The target is a DUF3168 domain-containing protein from an unclassified Mesorhizobium.

Target sequence: MPDYAGAKAAIRERFEDGWADRTRIAFINEDPEQPWPPKRDSGGPAPWTLIEIKGSGSGIWTFGTDGNRGWRYDGVILAHIYTPVGEGTDEADELAVAAGEIYRAAKFYDDVEGYYVRTLAPEVLDGEDGDEDGKWFVTTMTVEFTYWHRG

Starting binder sequence: SLSVEEEASFIIIKAPVNPNASEKEYQRIMKRMKRKVLKLAKKIAPDAEVEVFILMEPGYVETEVEVDVPEELASDVAELLRQNRGELLEIANN

Predicted starting complex, target first:
């Protein structure tokens, strides 16, 4: 039976499937596989991406025209693109745009009638210095999602 | 008031509804809203799909309509829906 935990897992899986090998991927509260951070073939640092899925914390009571009651959960997906400092913004912007296209106006996790995730239009923010070490430039893509859960 | 927002390949309509209406009255509102929005959307996008929900928050109830259309037609469909805002609002209030 679908649930919000399954919805978050489906969001993660969609990114993993659509991201291919563009960068290595990190997730909140998971240690990435070593070696980390990734390196280019030249030996210098390579880009990587942190995926964060944040919910609003509670659902809204709903029902549809079929009379079934349920919940709507709202949230946001953040893809934080880390690129090496000093290499400009082009690669970071291209990666952030690609991350957004994975979710642009998509509907998925919908194998069971009355349960689905819908993602809205993505937004790419201009990049900034991303961490304390001064090694990474961070460019963030955000996209809002809804999860519809038939009770 | 009634809002119409487009998100790439779909349109979201939100309108407040009477928070004291019965469940049967909400069902009637949803059916009428679905029928009207679908009729309008299909004038431009013949394969349009429409889904209607009632969202219930403390002291505030609204209908939300999701309209799925091809991305290239979304702006035209949204504008037509905005031109019919008054009638859509009457359905939500009735």
């Amino acid at each position: 039976m679908p649930d919000y935990a399954g919805a978050k897992a489906a969001i993660r899986e969609r990114f993993e499937d659509g991201w291919a090998d563009r960068t290595r991927i990190a997730f909140i509260n998971e240690d990435p596989e070593q070696p980390w951070p990734p390196k280019r073939d030249s030996g210098g640092p390579a880009p990587w991406t942190l995926i964060e899925i944040k919910g609003s914390g509670s659902g809204i009571w709903t029902f549809g025209t079929d009379g079934n009651r349920g919940w709507r959960y709202d949230g946001v997906i953040l893809a934080h693109i880390y690129t090496p400092v000093g290499e400009g913004t082009d690669e970071a912007d291209e990666l952030a745009v690609a991350a957004g296209e994975i979710y642009r106006a998509a509907k998925f996790y919908d194998d069971v009638e009355g349960y689905y995730v819908r993602t809205l239009a993505p937004e790419v923010l201009d990049g900034e210095d991303g961490d304390e070490d001064g090694k990474w430039f961070v460019t963030t893509m955000t996209v809002e999602f809804t999860y519809w859960h038939r009770g | 008031s009634l809002s119409v927002e487009e998100e790439a390949s779909f349109i979201i309509i939100k309108a407040p509804v009477n928070p004291n209406a019965s469940e049967k009255e909400y069902q009637r509102i949803m059916k009428r809203m679905k029928r009207k929005v679908l009729k309008l959307a299909k004038k431009i996008a013949p394969d349009a799909e429409v889904e209607v929900f009632i969202l219930m928050e403390p002291g505030y109830v609204e209908t939300e309509v999701e309209v799925d259309v091809p991305e290239e037609l979304a702006s035209d469909v949204a504008e037509l829906l905005r031109q019919n805002r008054g009638e859509l609002l009457e359905i939500a209030n009735n």

All structures and binding effects described here are computed predictions, not measurements.

The first mutant changes binder isoleucine 54 to lysine. Ile54, in strand 3, lies against the target's Phe63 and forms a backbone hydrogen bond with it. Put simply, the mutation is predicted to make the binder stick far less tightly, and the starting design remains the current lead. No reliable pose emerges for the mutant. A charged side chain probably suits this hydrophobic spot poorly.

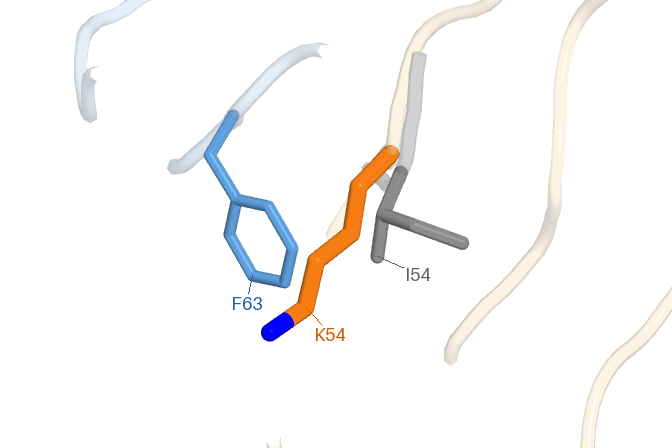
Isoleucine 54 to lysine, overlaid on the earlier pose near target Phe63, with the old side chain gray, the new one orange and target residues blue. These views use one predicted model apiece and draw its polar contacts as dashes; the discussion ignores those that don't recur across predictions.

Next come glutamate 7 to leucine and glutamate 66 to aspartate. In strand 1, Glu7 touches target Leu120 and hydrogen-bonds to the Ala121 backbone. In strand 4, Glu66 meets target Trp148, hydrogen-bonds to Tyr116 and forms a salt bridge with Arg118. What the pair produces is essentially unaltered predicted binding, so the lead stays. Leu7 rests on Leu120 and Ala121, while the shorter Asp66 only grazes Tyr116 and Trp148. The mutations may offset each other, or neither may matter much.

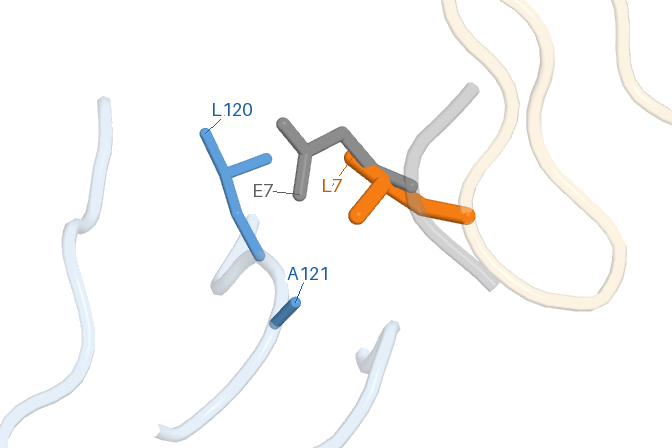
Glutamate 7 to leucine, with target Leu120 and Ala121.

Another mutant changes only glutamate 7 to histidine, again beside target Leu120 and Ala121. The likely effect is that binding gets much stronger, and this becomes the current lead. His7 lies against both residues, and binder Ala8 and Glu71 now reach target Arg104, the latter through a salt bridge, although Glu66 loses Arg118. A largely neutral ring may suit this nonpolar patch better than a carboxylate. Leucine touched the same residues, however, so the new hold on Arg104 may also matter.

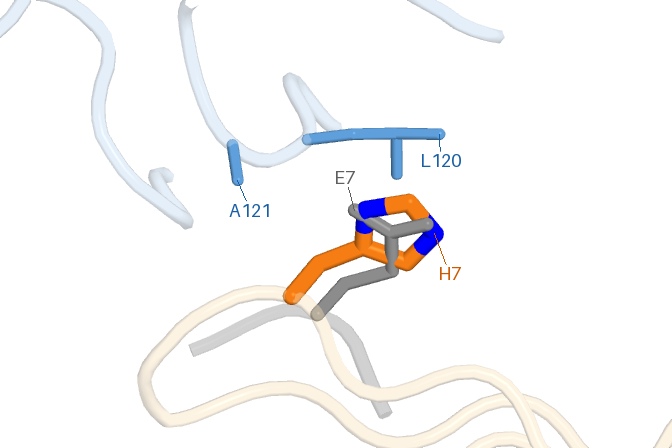
Glutamate 7 to histidine, with target Leu120 and Ala121.

In helix 1, methionine 30 to leucine alters a side chain covering target Phe63, Gly64 and Thr65. In this model, the mutation appears to leave the binder worse at binding, and it is dropped. Leu30 keeps those neighbors, but binder His7 and Ala8 lose their contacts, despite gains in strands 3 and 4. Flexible, unbranched methionine may fit this surface in a way leucine cannot.

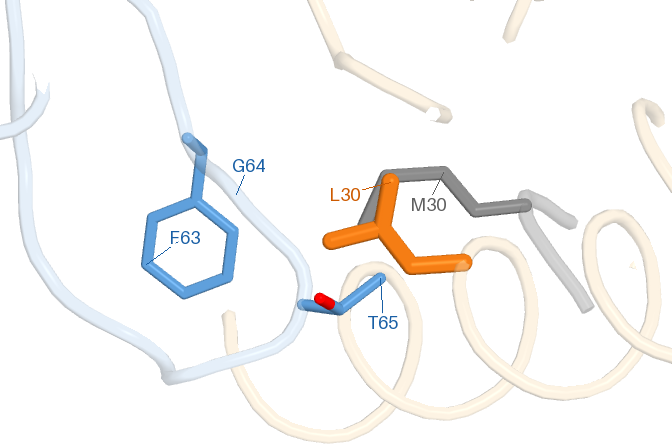
Methionine 30 to leucine, with target Phe63, Gly64 and Thr65.

Binder threonine 63 to valine affects a strand 4 residue with no consistent target contact. Following this mutation, the complex is predicted to be less stable, so threonine stays. Val63 makes no lasting contact either, and the interface offers no explanation.

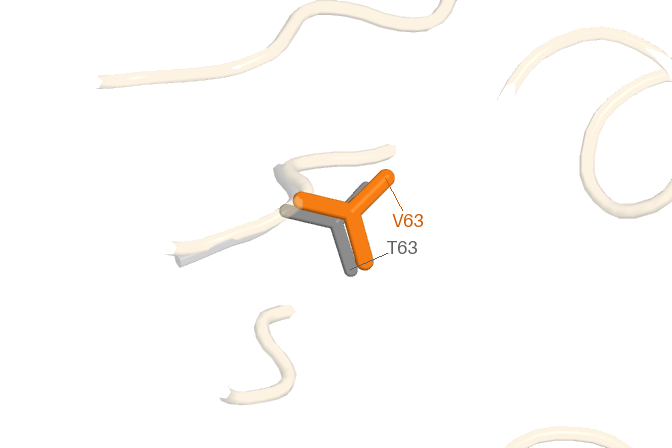
Binder threonine 63 to valine, with no target residue near enough to draw.

The next mutant combines methionine 30 to phenylalanine with phenylalanine 53 to tyrosine. Met30 covers target Phe63 through Thr65, and Phe53, in strand 3, leans on target Trp148. Placed in the current lead, the pair shifts predicted binding unfavorably and is discarded. Phe30 additionally reaches target Gly67, while Tyr53 adds Gly64 and a hydrogen bond to Tyr116. Extra contacts need not mean a better fit, though neither mutation can be blamed alone.

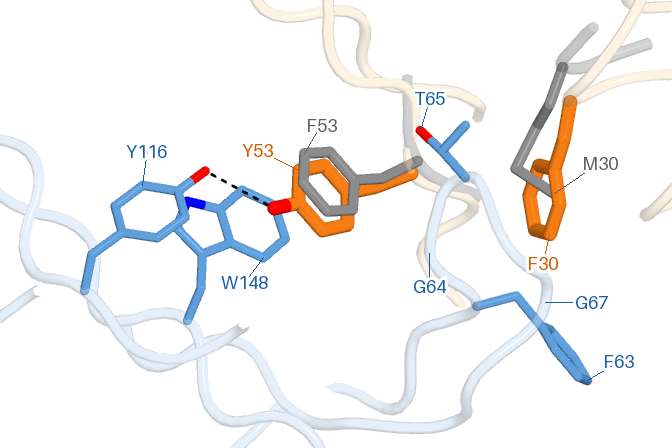
Methionine 30 to phenylalanine and phenylalanine 53 to tyrosine, with target Phe63 through Thr65, Gly67, Tyr116 and Trp148.

Methionine 56 to lysine changes a strand 3 residue that touches target Trp61 and hydrogen-bonds to it backbone to backbone. Put simply, the binder is expected to stick less tightly, and the lead is unchanged. Lys56 preserves both interactions, so the cost may lie in placing a positive charge near aromatic rings and target Arg69.

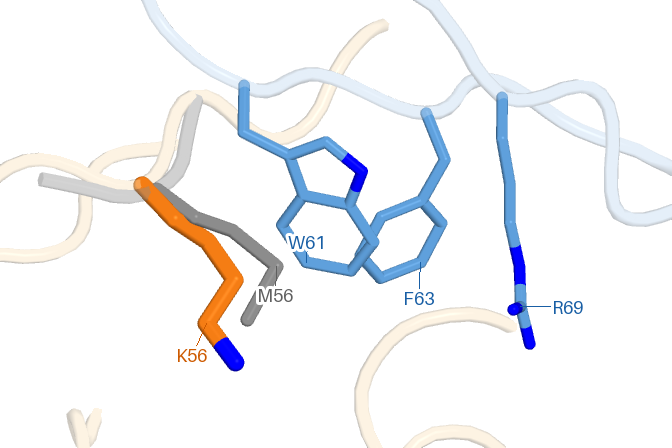
Methionine 56 to lysine, with target Trp61, Phe63 and Arg69.

Earlier in that strand, glutamate 51 to asparagine replaces a residue with no regular partner on the target. What this produces is weaker modelled binding, and it is set aside. Asn51 touches target Tyr116, but binder His7 and Ala8 lose their contacts. Removing a negative charge may alter how the binder settles, at the expense of that patch.

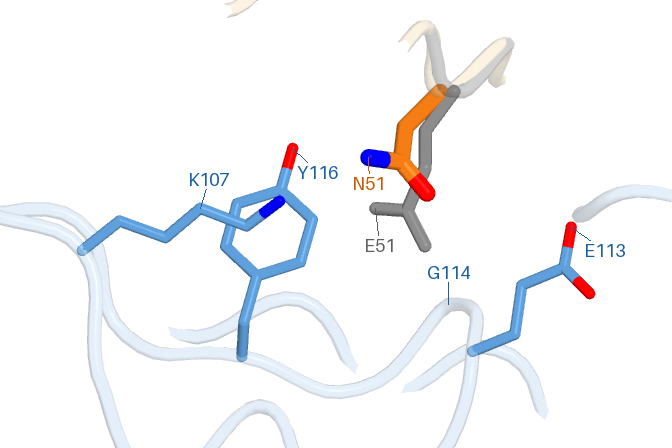
Glutamate 51 to asparagine, with the old binder overlaid on the new pose near target Lys107, Glu113, Gly114 and Tyr116.

Glutamate 57 to tyrosine changes the strand 3 residue resting on target Ile60. The likely effect is that binding gets stronger, and the mutant becomes the current lead, carrying His7 and Tyr57. The tyrosine still meets Ile60, and binder Phe53 gains contact with target Gly151. An aromatic ring is plausibly a better cover for isoleucine than a charged group is.

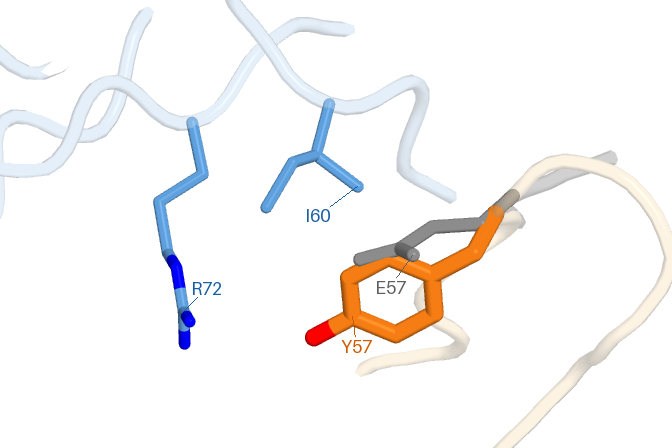
Glutamate 57 to tyrosine, with target Ile60 and Arg72.

Next is methionine 56 to threonine. In the current lead, Met56 touches target Phe63 and retains its backbone bond to Trp61. In this model, the mutation appears to leave the binder worse at binding, so it is not kept. Thr56 adds a hydrogen bond to the Trp61 backbone but no longer reaches Phe63. Together with the lysine result, this suggests a preference for a large, uncharged side chain.

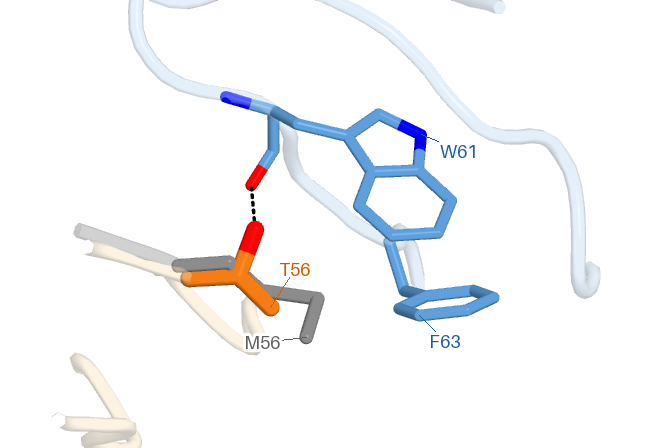
Methionine 56 to threonine, with target Trp61 and Phe63.

In strand 2, isoleucine 12 to serine replaces a side chain that sits against target Leu120. Following this mutation, the computed complex is much less stable, and the lead stands. Ser12 has no persistent target contact. Binder His7 also loses Leu120, Ala8 loses Arg104, and Glu23 loses its salt bridge to Arg69, with new contacts elsewhere failing to compensate. Isoleucine's hydrophobic bulk probably helps hold the patch around Leu120 together.

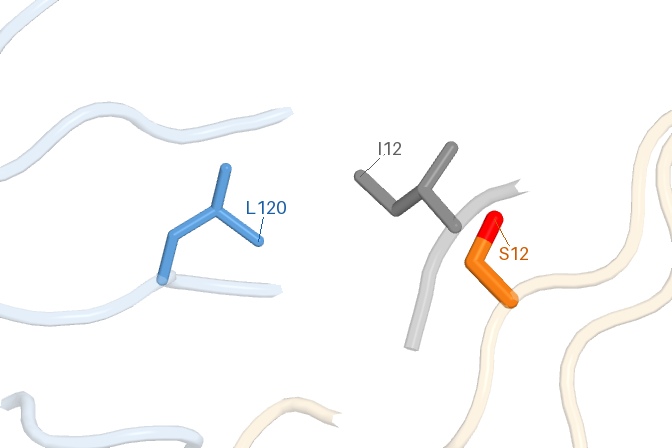
Isoleucine 12 to serine, with target Leu120.

Leucine 55 to tyrosine enlarges a strand 3 residue that contacts target Thr62 and Trp148. Placed in the current lead, it shifts predicted binding very unfavorably and is rejected. Tyr55 meets Ile60 and Thr62 and hydrogen-bonds to Arg72, but leaves Trp148. Binder Glu66 loses Trp148 too, and Phe53 loses Gly151. The ring may be too large to fit without disturbing its neighbors.

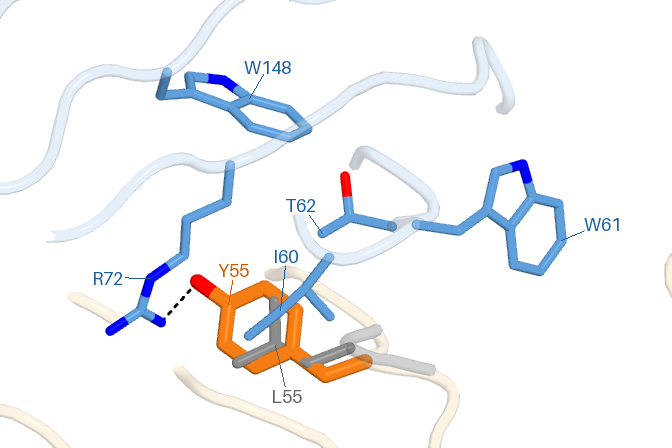
Leucine 55 to tyrosine, with target Ile60, Trp61, Thr62, Arg72 and Trp148.

Leucine 55 to valine instead puts a smaller side chain by target Thr62 and Trp148. Put simply, this binder is predicted to stick less tightly, so leucine stays. Val55 keeps Trp148 but loses Thr62, even as binder Tyr57 and Glu66 gain polar contacts. Valine seems too short to span both target residues.

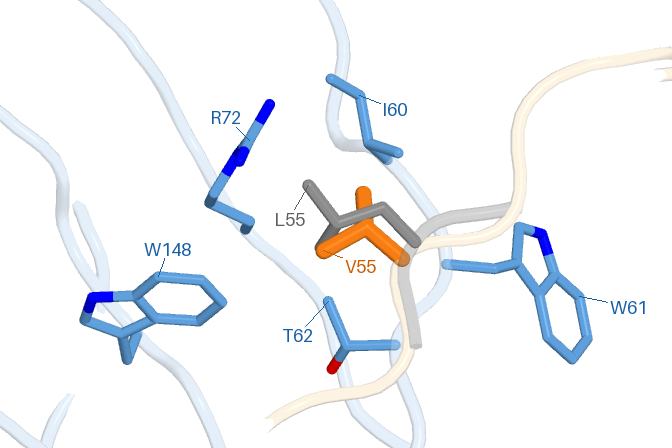
Leucine 55 to valine, with target Ile60, Trp61, Thr62, Arg72 and Trp148.

The following mutant pairs alanine 8 to glutamate with glutamate 51 to arginine. Ala8, in a loop, touches target Arg104, while Glu51 has no fixed partner. What the pair produces is much weaker predicted binding, and neither is kept. Glu8 touches target Ala105 and forms a salt bridge with Arg104, but binder Glu71 loses its own. Arg51 meets target Tyr116 and brings positive charge close to Lys107 and Arg118. Repulsion there is a plausible cause, although the mutations are not tested separately.

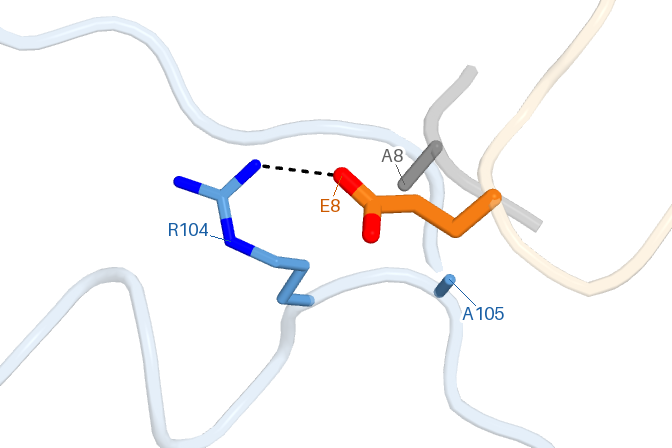
Alanine 8 to glutamate, with target Arg104 and Ala105.

Glutamate 66 to glutamine removes the charge from a residue that hydrogen-bonds to target Tyr116 and touches Trp148. The likely effect is that binding gets neither stronger nor weaker, and the lead is retained. Gln66 only brushes Tyr116, Arg118 and Trp148, suggesting that glutamate's contacts here contribute little.

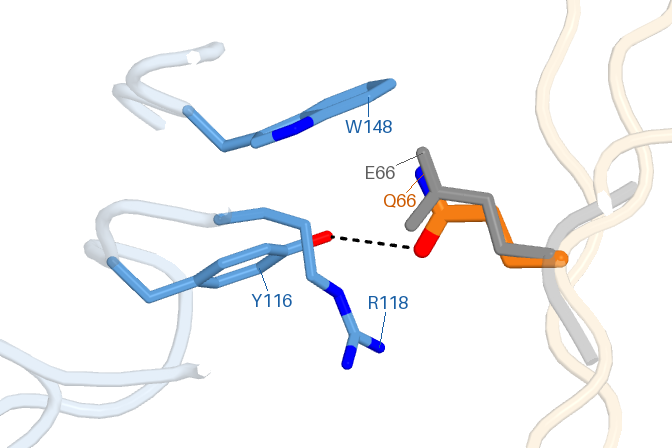
Glutamate 66 to glutamine, with target Tyr116, Arg118 and Trp148.

Also in strand 4, glutamate 64 to histidine replaces a salt-bridge partner of target Arg72. In this model, the binder appears worse at binding, so Glu64 stays. His64 lies against target Trp148 instead, while binder His7 loses Leu120 and Ala8 loses Arg104. The charge pair probably helps position the binder.

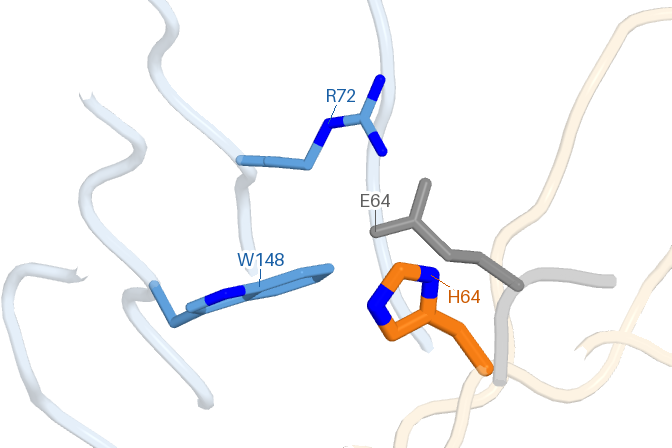
Glutamate 64 to histidine, with target Arg72 and Trp148.

Leucine 55 to glutamine puts a polar side chain where leucine meets target Thr62 and Trp148. Following this mutation, the modelled complex is far less stable, and the lead holds. Gln55 hydrogen-bonds to Thr62 and still touches Trp148, but binder Phe53 loses Gly151 and Glu66 loses Trp148. Taken with tyrosine and valine, this suggests that the site needs both leucine's size and its nonpolar character.

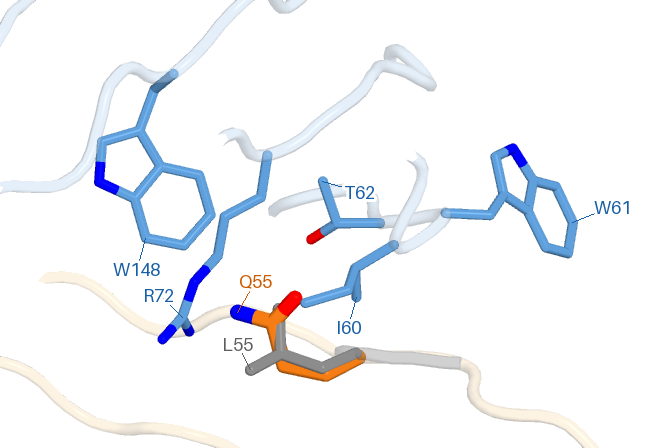
Leucine 55 to glutamine, with target Ile60, Trp61, Thr62, Arg72 and Trp148.

Another mutant joins methionine 56 to tyrosine with glutamate 66 to histidine. Met56 touches target Phe63 and bonds to the Trp61 backbone, while Glu66 contacts Tyr116 and Trp148. Placed in the current lead, the pair shifts predicted binding favorably, and both are kept. Tyr56 preserves the backbone bond and lies against both Trp61 and Phe63, while His66 keeps Trp148 but gives up Tyr116. Binder Gln27 gains target Phe63, and Tyr57 hydrogen-bonds to Arg72. Aromatic packing at position 56 would fit the earlier results there, but neither mutation can be credited alone.

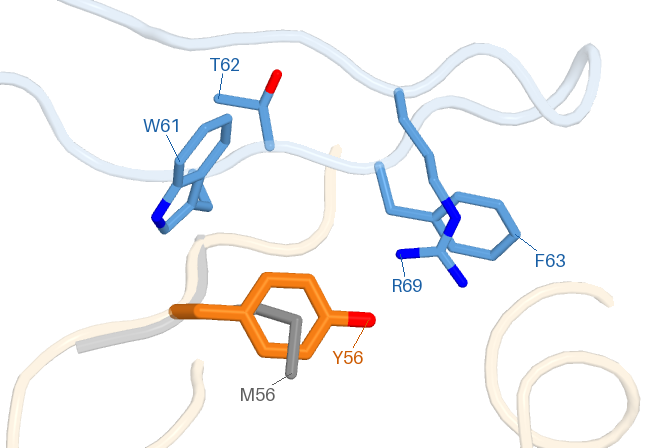
Methionine 56 to tyrosine, with target Trp61, Thr62, Phe63 and Arg69.

This mutant is the best design overall. It carries His7, Tyr56, Tyr57 and His66, has a confidently modelled interface, and is predicted to bind far better than the starting design.

Final binder sequence: SLSVEEHASFIIIKAPVNPNASEKEYQRIMKRMKRKVLKLAKKIAPDAEVEVFILYYPGYVETEVHVDVPEELASDVAELLRQNRGELLEIANN

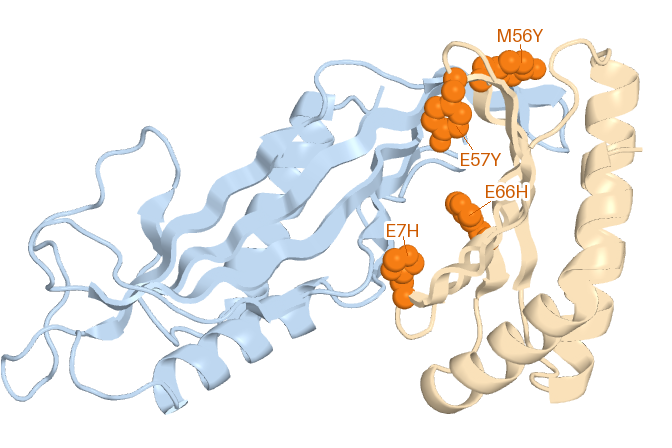
The final complex, with the target pale blue, the binder pale orange and side chains that differ from the start as orange spheres.

Against this target, the predictions favor a binder strand that pairs with the backbone of target Trp61 and Phe63 and presents largely hydrophobic side chains. That means isoleucine at binder position 54, leucine at 55, a large uncharged residue such as tyrosine at 56, and tyrosine at 57 over target Ile60. Binder Phe53 and Leu55 cover target Trp148, while helix 1, with flexible Met30, covers Phe63. Around target Leu120, the favored binder residues are histidine at 7 and hydrophobic Ile12, alongside Phe10. Binder Glu23, Glu64, Asp68 and Glu71 pair with target Arg69, Arg72, Arg118 and Arg104, respectively, though only Glu64 is tested by mutation. Position 66 appears tolerant.

The predictions argue against lysine at binder positions 54 and 56, small polar residues at 12 and 56, a larger, smaller or polar residue at 55, and replacing Glu51 or Thr63 merely because they lack contacts. They also disfavor trading a snug hydrophobic contact for an extra hydrogen bond.